The target was a STAS/SEC14 domain-containing protein from Methylococcaceae.

Target sequence: MSYQLIKSFDSESWIKLSGKLTVHDFQELQSLAKLSLERFGQFRLLVELDGFQGWSREPGWEDSFFIEEDGNQISRIAFIGDEHWKDDVYMFTGKPMRKTAIEFFSQEQFVQAKAWLSEKNAHSIFLE

Starting antibody Fv, with the heavy and light chains each numbered sequentially: VH: QVQLVQSGAEVKKPGASVKVSCKASGYTYKNVLFHWVRQAPGQGLEWMGRIYYRFGFTKYAPRLQDRVTMTRDTSTSTVYMELSSLRSEDTAVYYCARTGFLGLSENEYWGQGTTVTVSS VL: DVVMTQSPLSLPVTLGQPASISCKSSQSLLDYSGYNELNWFQQRPGQSPRRLIYEASDRDSGVPDRFSGSGSGTDFTLKISRVEAEDVGVYYCMQDLGSPWTFGQGTRLEIK

The two are predicted to dock like this:
């Protein structure tokens, strides 16, 4: 299993990714997001990359994700990990083309990531 | 099975632009990359850049980034490469190729190539 | 840019005999997932390039098992166990660890 649910409270969940993320485990994570959106109407996610080795090379990544329809209801995703994963993570999530606020933090910025994840209306903060 | 069919040969004058199309016949997934690679006569292969088909994100070879533009039209399963300010050294066969997202797919497909000749 | 250096650049081979092509990169091609991002391509006369090998050693779909790739880090080898007439063409190594992709100079394989 390439993910571990660390904490779940209200509309917020914390997960840890380790090893290579599989198509199957990613589909499970999408199901988690869908359940939270159904229960709370919004969802905020913290993703810690701990011993992360990228994505498993297997069939299924080329398929459309359901998240195109439901992923725009996720309010924020904070990634924490080694900087060399940042570009691949932004490409995988489609950061510039989504309503979801997506930010990448270094391991040293864990407190900043948690604070950012709790912010309301993060888009307005950057308009000054 | 996917086949990549490119537009026909072009003859251009220096200073002009060329736009080459690459159409995927058959079904194509959105989470794929399209690359452009060119080959000057008697020379090796040069990567020009790629476009992520789903979101349209591009990355260009630094040597060409000021002159190349890549776009896609998901409604026609077609990608485009436009090279401006053409010079004689741009004379080459231009290939499109499809790979999986982040290189994760085993499948790689190549178009037949498009000859672009730049001459006065 | 990662520089890819092939040897030999010209490789005349007798039909049925083995062939070996070396490729060296200016930096390690090992990615953060533990894969060597080294590919081998074949280009037959008048044709588009065709990938033979990816991840240094994995054969692409439909590639005969007489083709094999090996190596890690900066040193890689393509071997053909028994050369056939259809193997005539130019062979390129290519790295896709970083942007831009870079190719070796090519090795022209000919039947002597």
């Amino acid at each position: 299993m390439s993910y571990q649910l660390i904490k779940s409270f209200d509309s917020e969940s914390w997960i840890k990714l380790s090893g290579k993320l599989t198509v199957h485990d990613f589909q499970e994570l999408q199901s988690l997001a869908k359940l939270s959106l159904e229960r709370f109407g919004q969802f905020r996610l913290l993703v810690e990359l701990d011993g992360f080795q990228g994505w498993s090379r297997e069939p299924g990544w080329e398929d459309s994700f359901f998240i195109e329809e439901d992923g725009n209801q996720i309010s924020r995703i904070a990634f924490i990990g080694d900087e060399h994963w940042k570009d691949d993570v932004y490409m995988f999530t489609g950061k510039p083309m989504r309503k979801t606020a997506i930010e990448f933090f270094s391991q040293e910025q864990f407190v900043q990531a948690k604070a950012w994840l709790s912010e309301k209306n993060a888009h307005s903060i950057f308009l000054e | 099975q996917v086949q990549l069919v490119q537009s026909g040969a072009e003859v251009k004058k220096p200073g002009a632009s060329v736009k080459v199309s690459c159409k995927a016949s058959g079904y194509t997934y959105k989470n794929v990359l399209f690359h452009w690679v060119r080959q000057a006569p008697g020379q090796g292969l040069e990567w020009m850049g790629r476009i992520y088909y789903r979101f349209g994100f591009t990355k260009y070879a630094p040597r060409l980034q000021d002159r190349v533009t890549m776009t896609r039209d998901t409604s026609t399963s077609t990608v485009y490469m436009e090279l401006s300010s053409l010079r004689s050294e741009d004379t080459a066969v231009y290939y499109c190729a499809r790979t999986g997202f982040l290189g994760l797919s085993e499948n790689e497909y190549w178009g037949q190539g498009t000859t672009v000749t730049v001459s006065s | 840019d990662v520089v890819m250096t092939q040897s030999p650049l010209s490789l005349p081979v007798t039909l049925g005999q083995p062939a070996s092509i070396s490729c060296k990169s200016s930096q390690s091609l090992l990615d953060y997932s533990g894969y060597n991002e080294l590919n081998w391509f074949q280009q037959r006369p008048g044709q588009s390039p065709r990938r033979l090998i990816y991840e240094a050693s994995d054969r692409d779909s439909g590639v005969p098992d007489r083709f094999s790739g090996s190596g890690s880090g900066t040193d890689f080898t393509l071997k053909i166990s028994r050369v056939e007439a259809e193997d005539v063409g130019v062979y390129y190594c290519m790295q896709d660890l970083g942007s831009p992709w870079t190719f070796g100079q090519g090795t022209r394989l000919e039947i002597k």

The structures and binding outcomes described here were all predicted by a model rather than measured.

The first step was heavy Y29F, and the predicted interaction with the target was essentially unaffected. In CDR-H1, tyrosine had rested against target E62 and D63, and phenylalanine did the same, suggesting that the hydroxyl added little. The starting design remained the incumbent, the best design so far and the base for the next mutation.

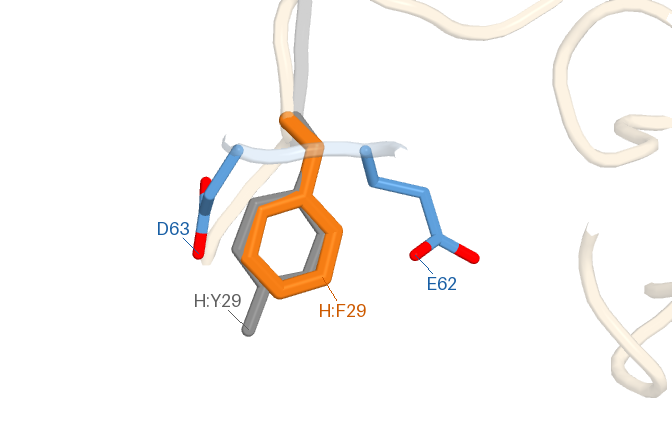
Heavy Y29F beside target E62 and D63, with the old side chain in gray, the new one in orange and target residues in blue. Throughout, dashed lines are the polar contacts of just the one model drawn; the text counts only contacts that most of the models share.

The short version for heavy F57S was likely better binding. The CDR-H2 phenylalanine had lain against target M91, G94, P96 and M97, whereas serine only grazed K95 and M97. Nearby, however, heavy R54 gained a hydrogen bond to the target S64 backbone, and heavy F55 traded target M97 for F66 and R98. Removing the ring may have let the loop settle more favorably. This variant became the incumbent.

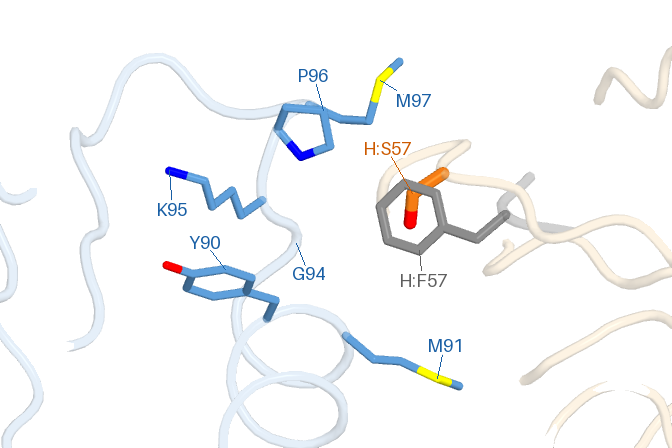
Heavy F57S with target M91, G94, K95, P96 and M97.

For light E55D, the model reported much the same binding. The shorter CDR-L2 side chain still touched target R57 and kept its salt bridge, so either acid seemed able to reach the arginine. The incumbent kept its glutamate.

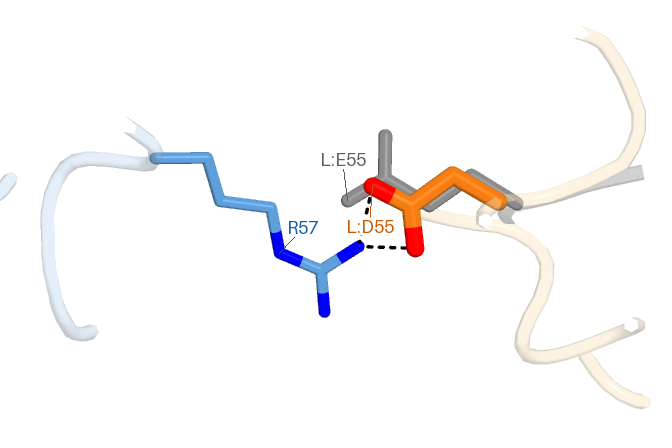
Light E55D next to target R57.

Heavy R50M left predicted affinity about where it was. In CDR-H2, arginine had leaned on target M91, while methionine only brushed it. Elsewhere, heavy Y27 gained a hydrogen bond to target D63. These changes were perhaps minor or offsetting, and the mutation was not kept.

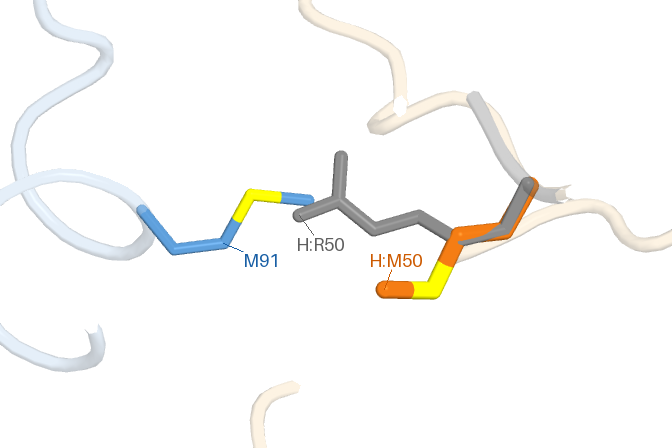
Heavy R50M next to target M91.

With heavy F55L, the modelled interaction suffered. This CDR-H2 phenylalanine had nestled among target F66, T93, G94 and R98. Leucine touched M97 instead, and heavy R54 lost its hydrogen bond to the target S64 backbone. A broad, flat ring probably filled this site better than a smaller, branched side chain could. Phenylalanine stayed.

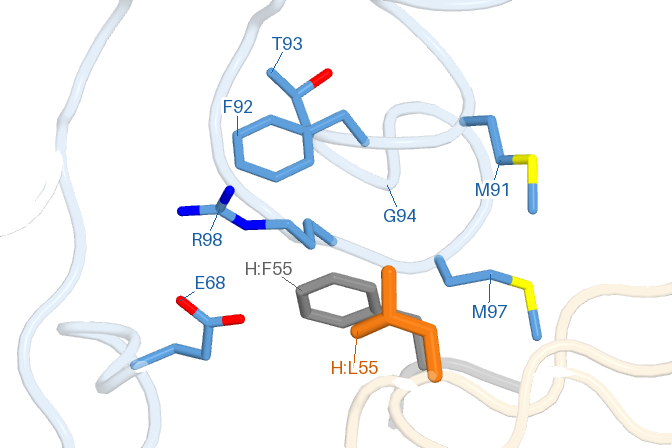
Heavy F55L with target T93, G94, M97 and R98.

For light S33T, the verdict was likely worse binding. The CDR-L1 serine had hydrogen bonded to target K20 through its own backbone, and also to the backbone of target Q53. Threonine replaced those bonds with packing against Q53 and W85, while light Y32 lost its contact with target W85. The extra methyl group may have disturbed a close polar fit, and the mutation was dropped.

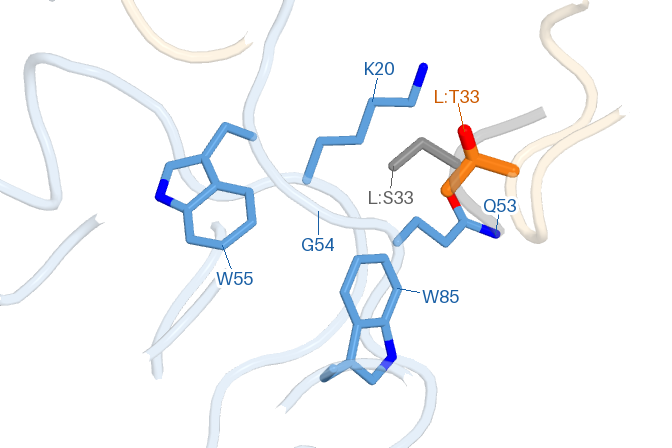
Light S33T with target K20, Q53 and W85.

The model's output for heavy N31H/light S33L was severely impaired binding. Heavy N31 in CDR-H1 had hydrogen bonded to the backbone of target W61 and S64 and touched E62 and F66, while light S33 had bonded to target K20 and Q53. The variant could not be placed reliably on the target, so its new contacts were unknown. Larger side chains plausibly disrupted these polar fits, but neither mutation could be blamed alone. The incumbent stood.

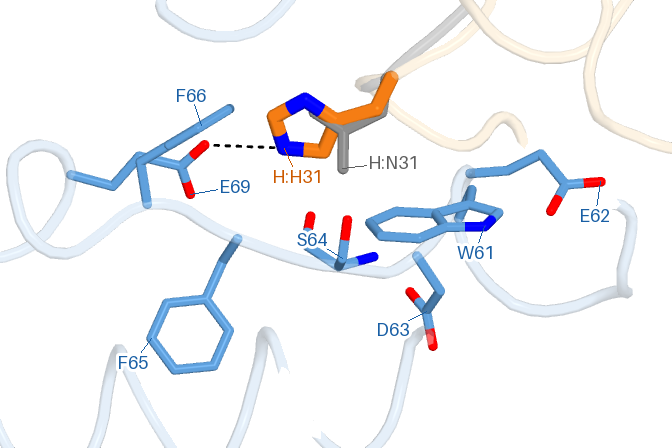
Heavy N31H with target W61, E62, S64 and F66.

Heavy S57L left expected affinity roughly as it was. Where serine had skimmed target K95 and M97, leucine made firmer contact with M91 and M97, to no clear benefit. Since leucine was tolerated, the earlier drawback of phenylalanine seemed to lie in its large, rigid ring more than in its hydrophobic character. Serine was retained.

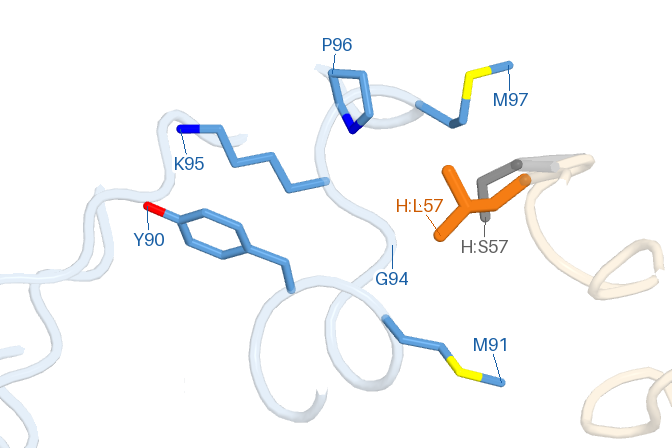
Heavy S57L with target M91, K95 and M97.

The predicted interaction between the target and the heavy F55H/L102F variant suffered. Histidine kept the old ring's contacts and added a hydrogen bond to target E68. In CDR-H3, leucine had touched target W55 and M91, and phenylalanine added D88, F92 and a backbone hydrogen bond to target R57. These richer contacts did not explain the decline. Burying a polar histidine or accommodating a larger ring might have carried a cost, but the step could not separate the two. Neither was kept.

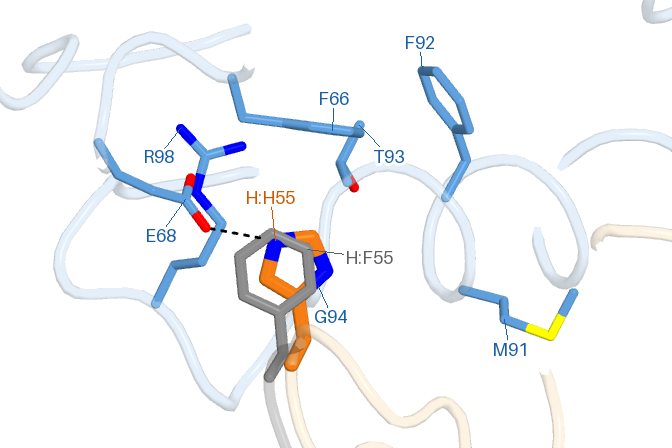
Heavy F55H with target F66, E68, T93, G94 and R98.

In brief, heavy Y52F likely made no difference to binding. The CDR-H2 tyrosine had sat against target M91, and phenylalanine reached F92 as well. Heavy K59 gained a salt bridge to target D87, but heavy R54 lost its bond to the target S64 backbone, possibly an even trade. The incumbent was unchanged.

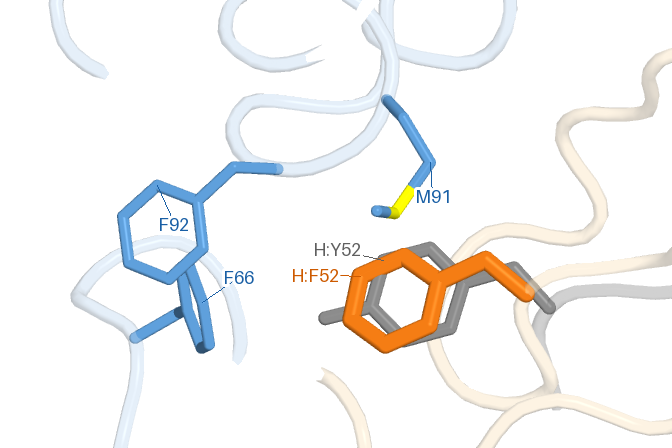
Heavy Y52F with target F66, M91 and F92.

For light Y32S, the model returned impaired binding. The CDR-L1 tyrosine had lain against the rings of target H84 and W85, which serine could hardly reach. Neighboring light S33 also lost its backbone hydrogen bond to target K20. The aromatic ring appeared both to supply packing and to steady the loop, and it stayed in place.

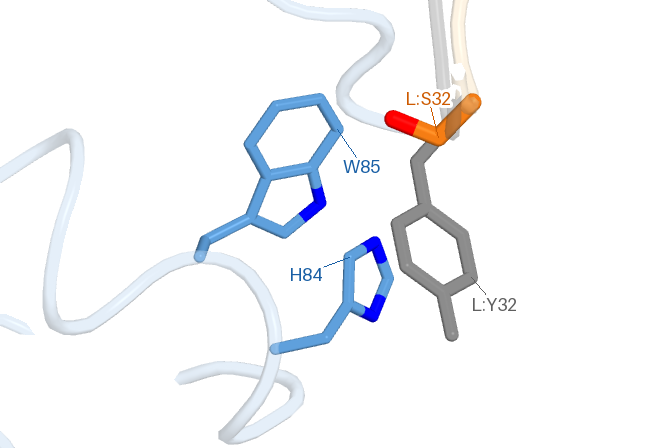
Light Y32S beside target H84 and W85.

Heavy G56I/E106D weakened predicted affinity. The CDR-H2 glycine had been in faint contact with target M97, and isoleucine made no lasting contact, nor did either acid at heavy 106 in CDR-H3. Heavy F55 slipped from target F66 and R98 back to M97, and heavy R54 lost its bond to target S64. That pattern suggested that CDR-H2 relied on the backbone freedom of glycine, although neither mutation was tested alone. Both were set aside.

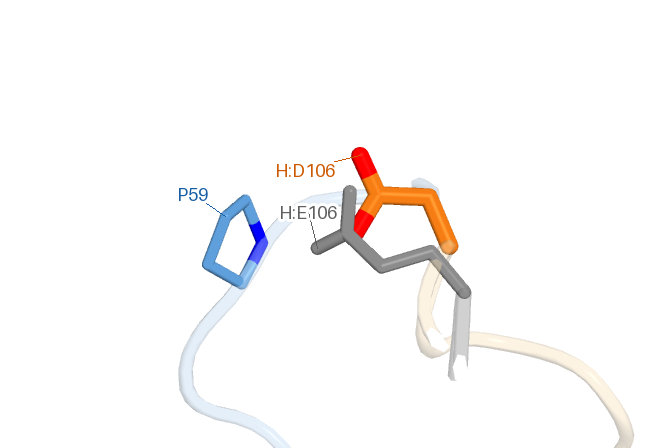
Heavy E106D with target P59.

With heavy F101I, the computed interaction benefited. The CDR-H3 phenylalanine had touched target W55, M91 and F92, and isoleucine kept only M91 and F92. Around it, though, heavy L102 reached target F92, the heavy G103 backbone hydrogen bonded to target R57, and heavy R98 formed a salt bridge with target E62. A more compact hydrophobic residue may have let the whole loop sit better. The mutation joined heavy F57S in the incumbent.

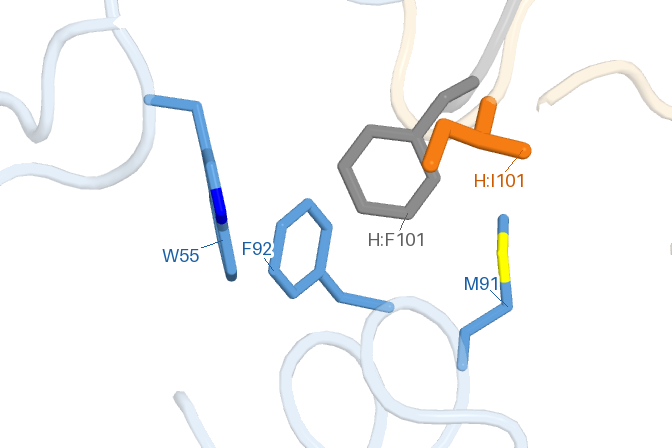
Heavy F101I with target W55, M91 and F92.

The upshot for heavy E106P/light D58N was likely better binding. Neither position, in CDR-H3 and CDR-L2 respectively, held a steady contact with the target before or after, and heavy L104 lost its packing against target R57, so the contacts offered no explanation. Proline might have stiffened its loop, or shedding negative charge might have helped near the target's acidic residues. Neither mutation could be credited alone, and both went into the incumbent.

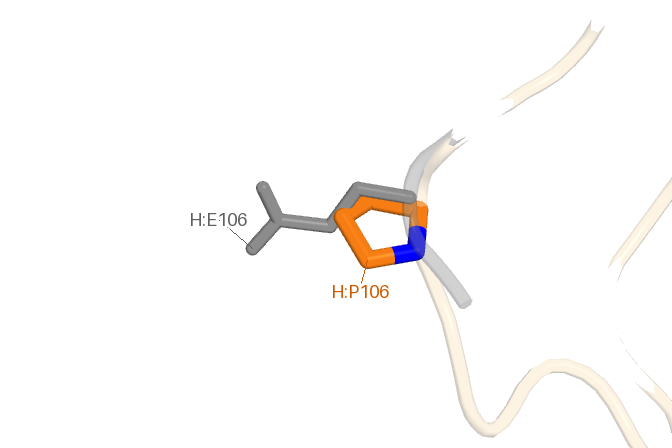
Heavy E106P, with no target residue close enough to be drawn.

The model's answer for light S33F was impaired binding. Like threonine, phenylalanine pressed against target Q53 and W85 in place of serine's hydrogen bonds to K20 and Q53. Target R57 also lost its links to heavy G103 and light D31, and light Y35 lost a hydrogen bond to target K20. Extra bulk here again seemed to unsettle the surrounding polar network, so serine stayed.

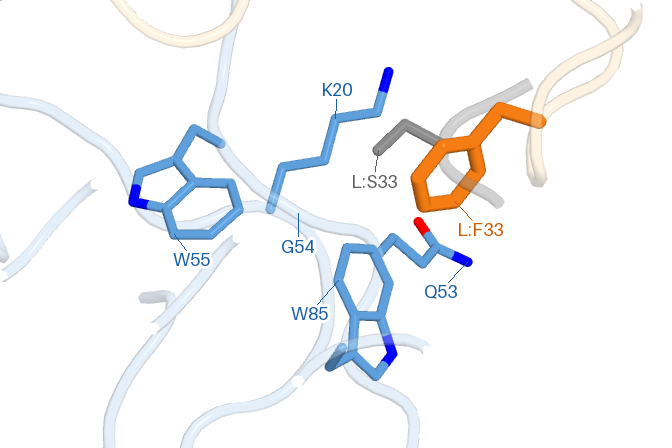
Light S33F with target K20, Q53 and W85.

Light E37R left modelled affinity about the same. The CDR-L1 glutamate had formed a salt bridge with target R57, and arginine put a like charge there instead. Light D31 also lost its salt bridge to that residue, and light E55 lost its packing against it. The contacts did not explain why this charge reversal was tolerated. The incumbent kept glutamate.

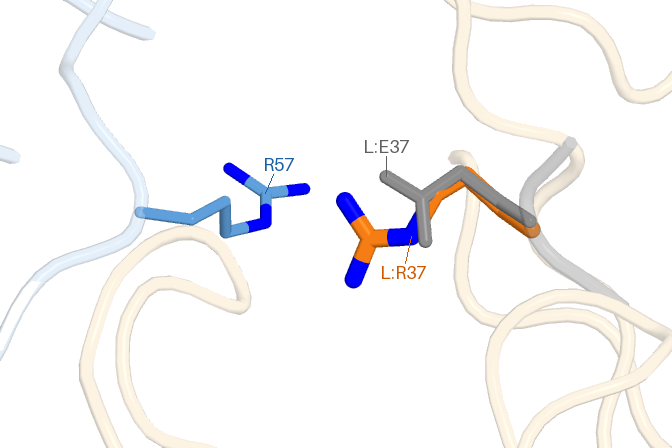
Light E37R next to target R57.

For heavy G100D/S105F, the predicted interaction suffered badly. In CDR-H3, glycine had grazed target E62, while serine had touched and hydrogen bonded to it. Aspartate found no steady partner, and phenylalanine lay against target E58, P59 and E62 without that bond. Although heavy L104 gained a backbone bond to target E58, heavy N31 lost its hold on target W61, S64 and F66. An acid near target E62, the added bulk, or both may have displaced CDR-H1. Neither mutation was carried forward.

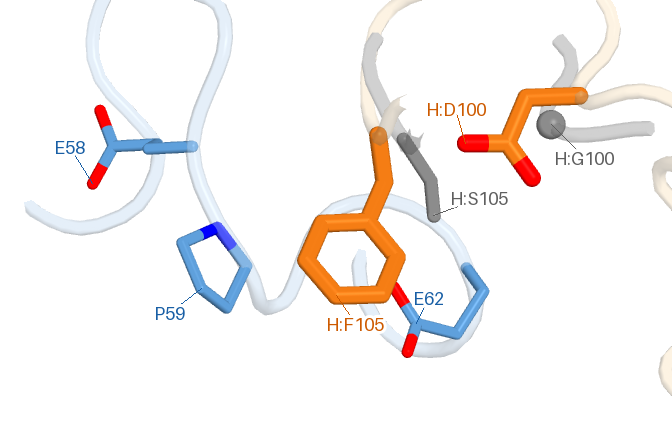
Heavy G100D/S105F with target E58, P59 and E62.

The best design overall carried heavy F57S/F101I/E106P and light D58N. It was predicted to bind far better than the start, and its interface was modelled with confidence.

Final sequence: VH: QVQLVQSGAEVKKPGASVKVSCKASGYTYKNVLFHWVRQAPGQGLEWMGRIYYRFGSTKYAPRLQDRVTMTRDTSTSTVYMELSSLRSEDTAVYYCARTGILGLSPNEYWGQGTTVTVSS VL: DVVMTQSPLSLPVTLGQPASISCKSSQSLLDYSGYNELNWFQQRPGQSPRRLIYEASNRDSGVPDRFSGSGSGTDFTLKISRVEAEDVGVYYCMQDLGSPWTFGQGTRLEIK

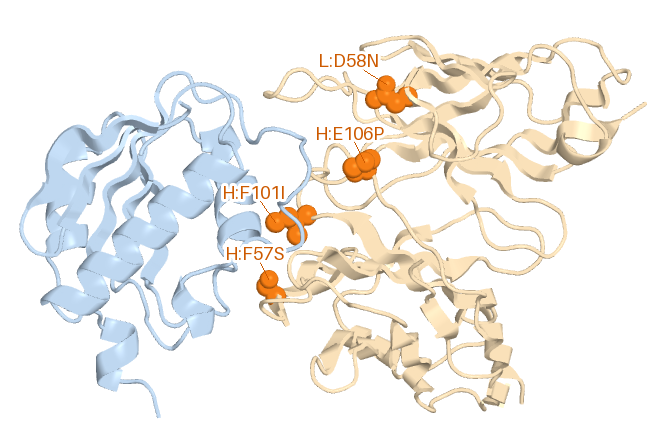
The whole final complex, with the target in pale blue, the binder in pale orange and the side chains that differ from the start as orange spheres.

Taken together, the predictions favored a binder that covered target W55, M91 and F92 with moderately sized hydrophobic side chains, as heavy I101 and L102 did. Aromatic residues were preferred at heavy 55, where phenylalanine met target F66, T93, G94 and R98, and at light 32, where tyrosine met target H84 and W85. At heavy 57 and 101, by contrast, giving up phenylalanine helped, apparently by letting neighboring residues engage.

The favored polar contacts came from small side chains. Light S33 bonded to target K20 and Q53, and every replacement tried was part of a design with weaker predicted binding. Heavy N31 held the target backbone at W61 and S64, and heavy S105 joined heavy R98 at target E62, though heavy N31 and S105 were only ever changed alongside other residues. Light D31, E37 and E55 surrounded target R57 with negative charge, yet the model tolerated a shorter acid at light 55 and even a reversal at light 37.

The predictions argued against enlarging light S33 or removing the rings of heavy F55 and light Y32. Less certainly, since the evidence came from paired mutations, they also argued against adding bulk at heavy N31, G56, G100, L102 or S105. A longer list of contacts at the mutated residue was a poor guide by itself, and the fit of the surrounding loop often seemed to matter more.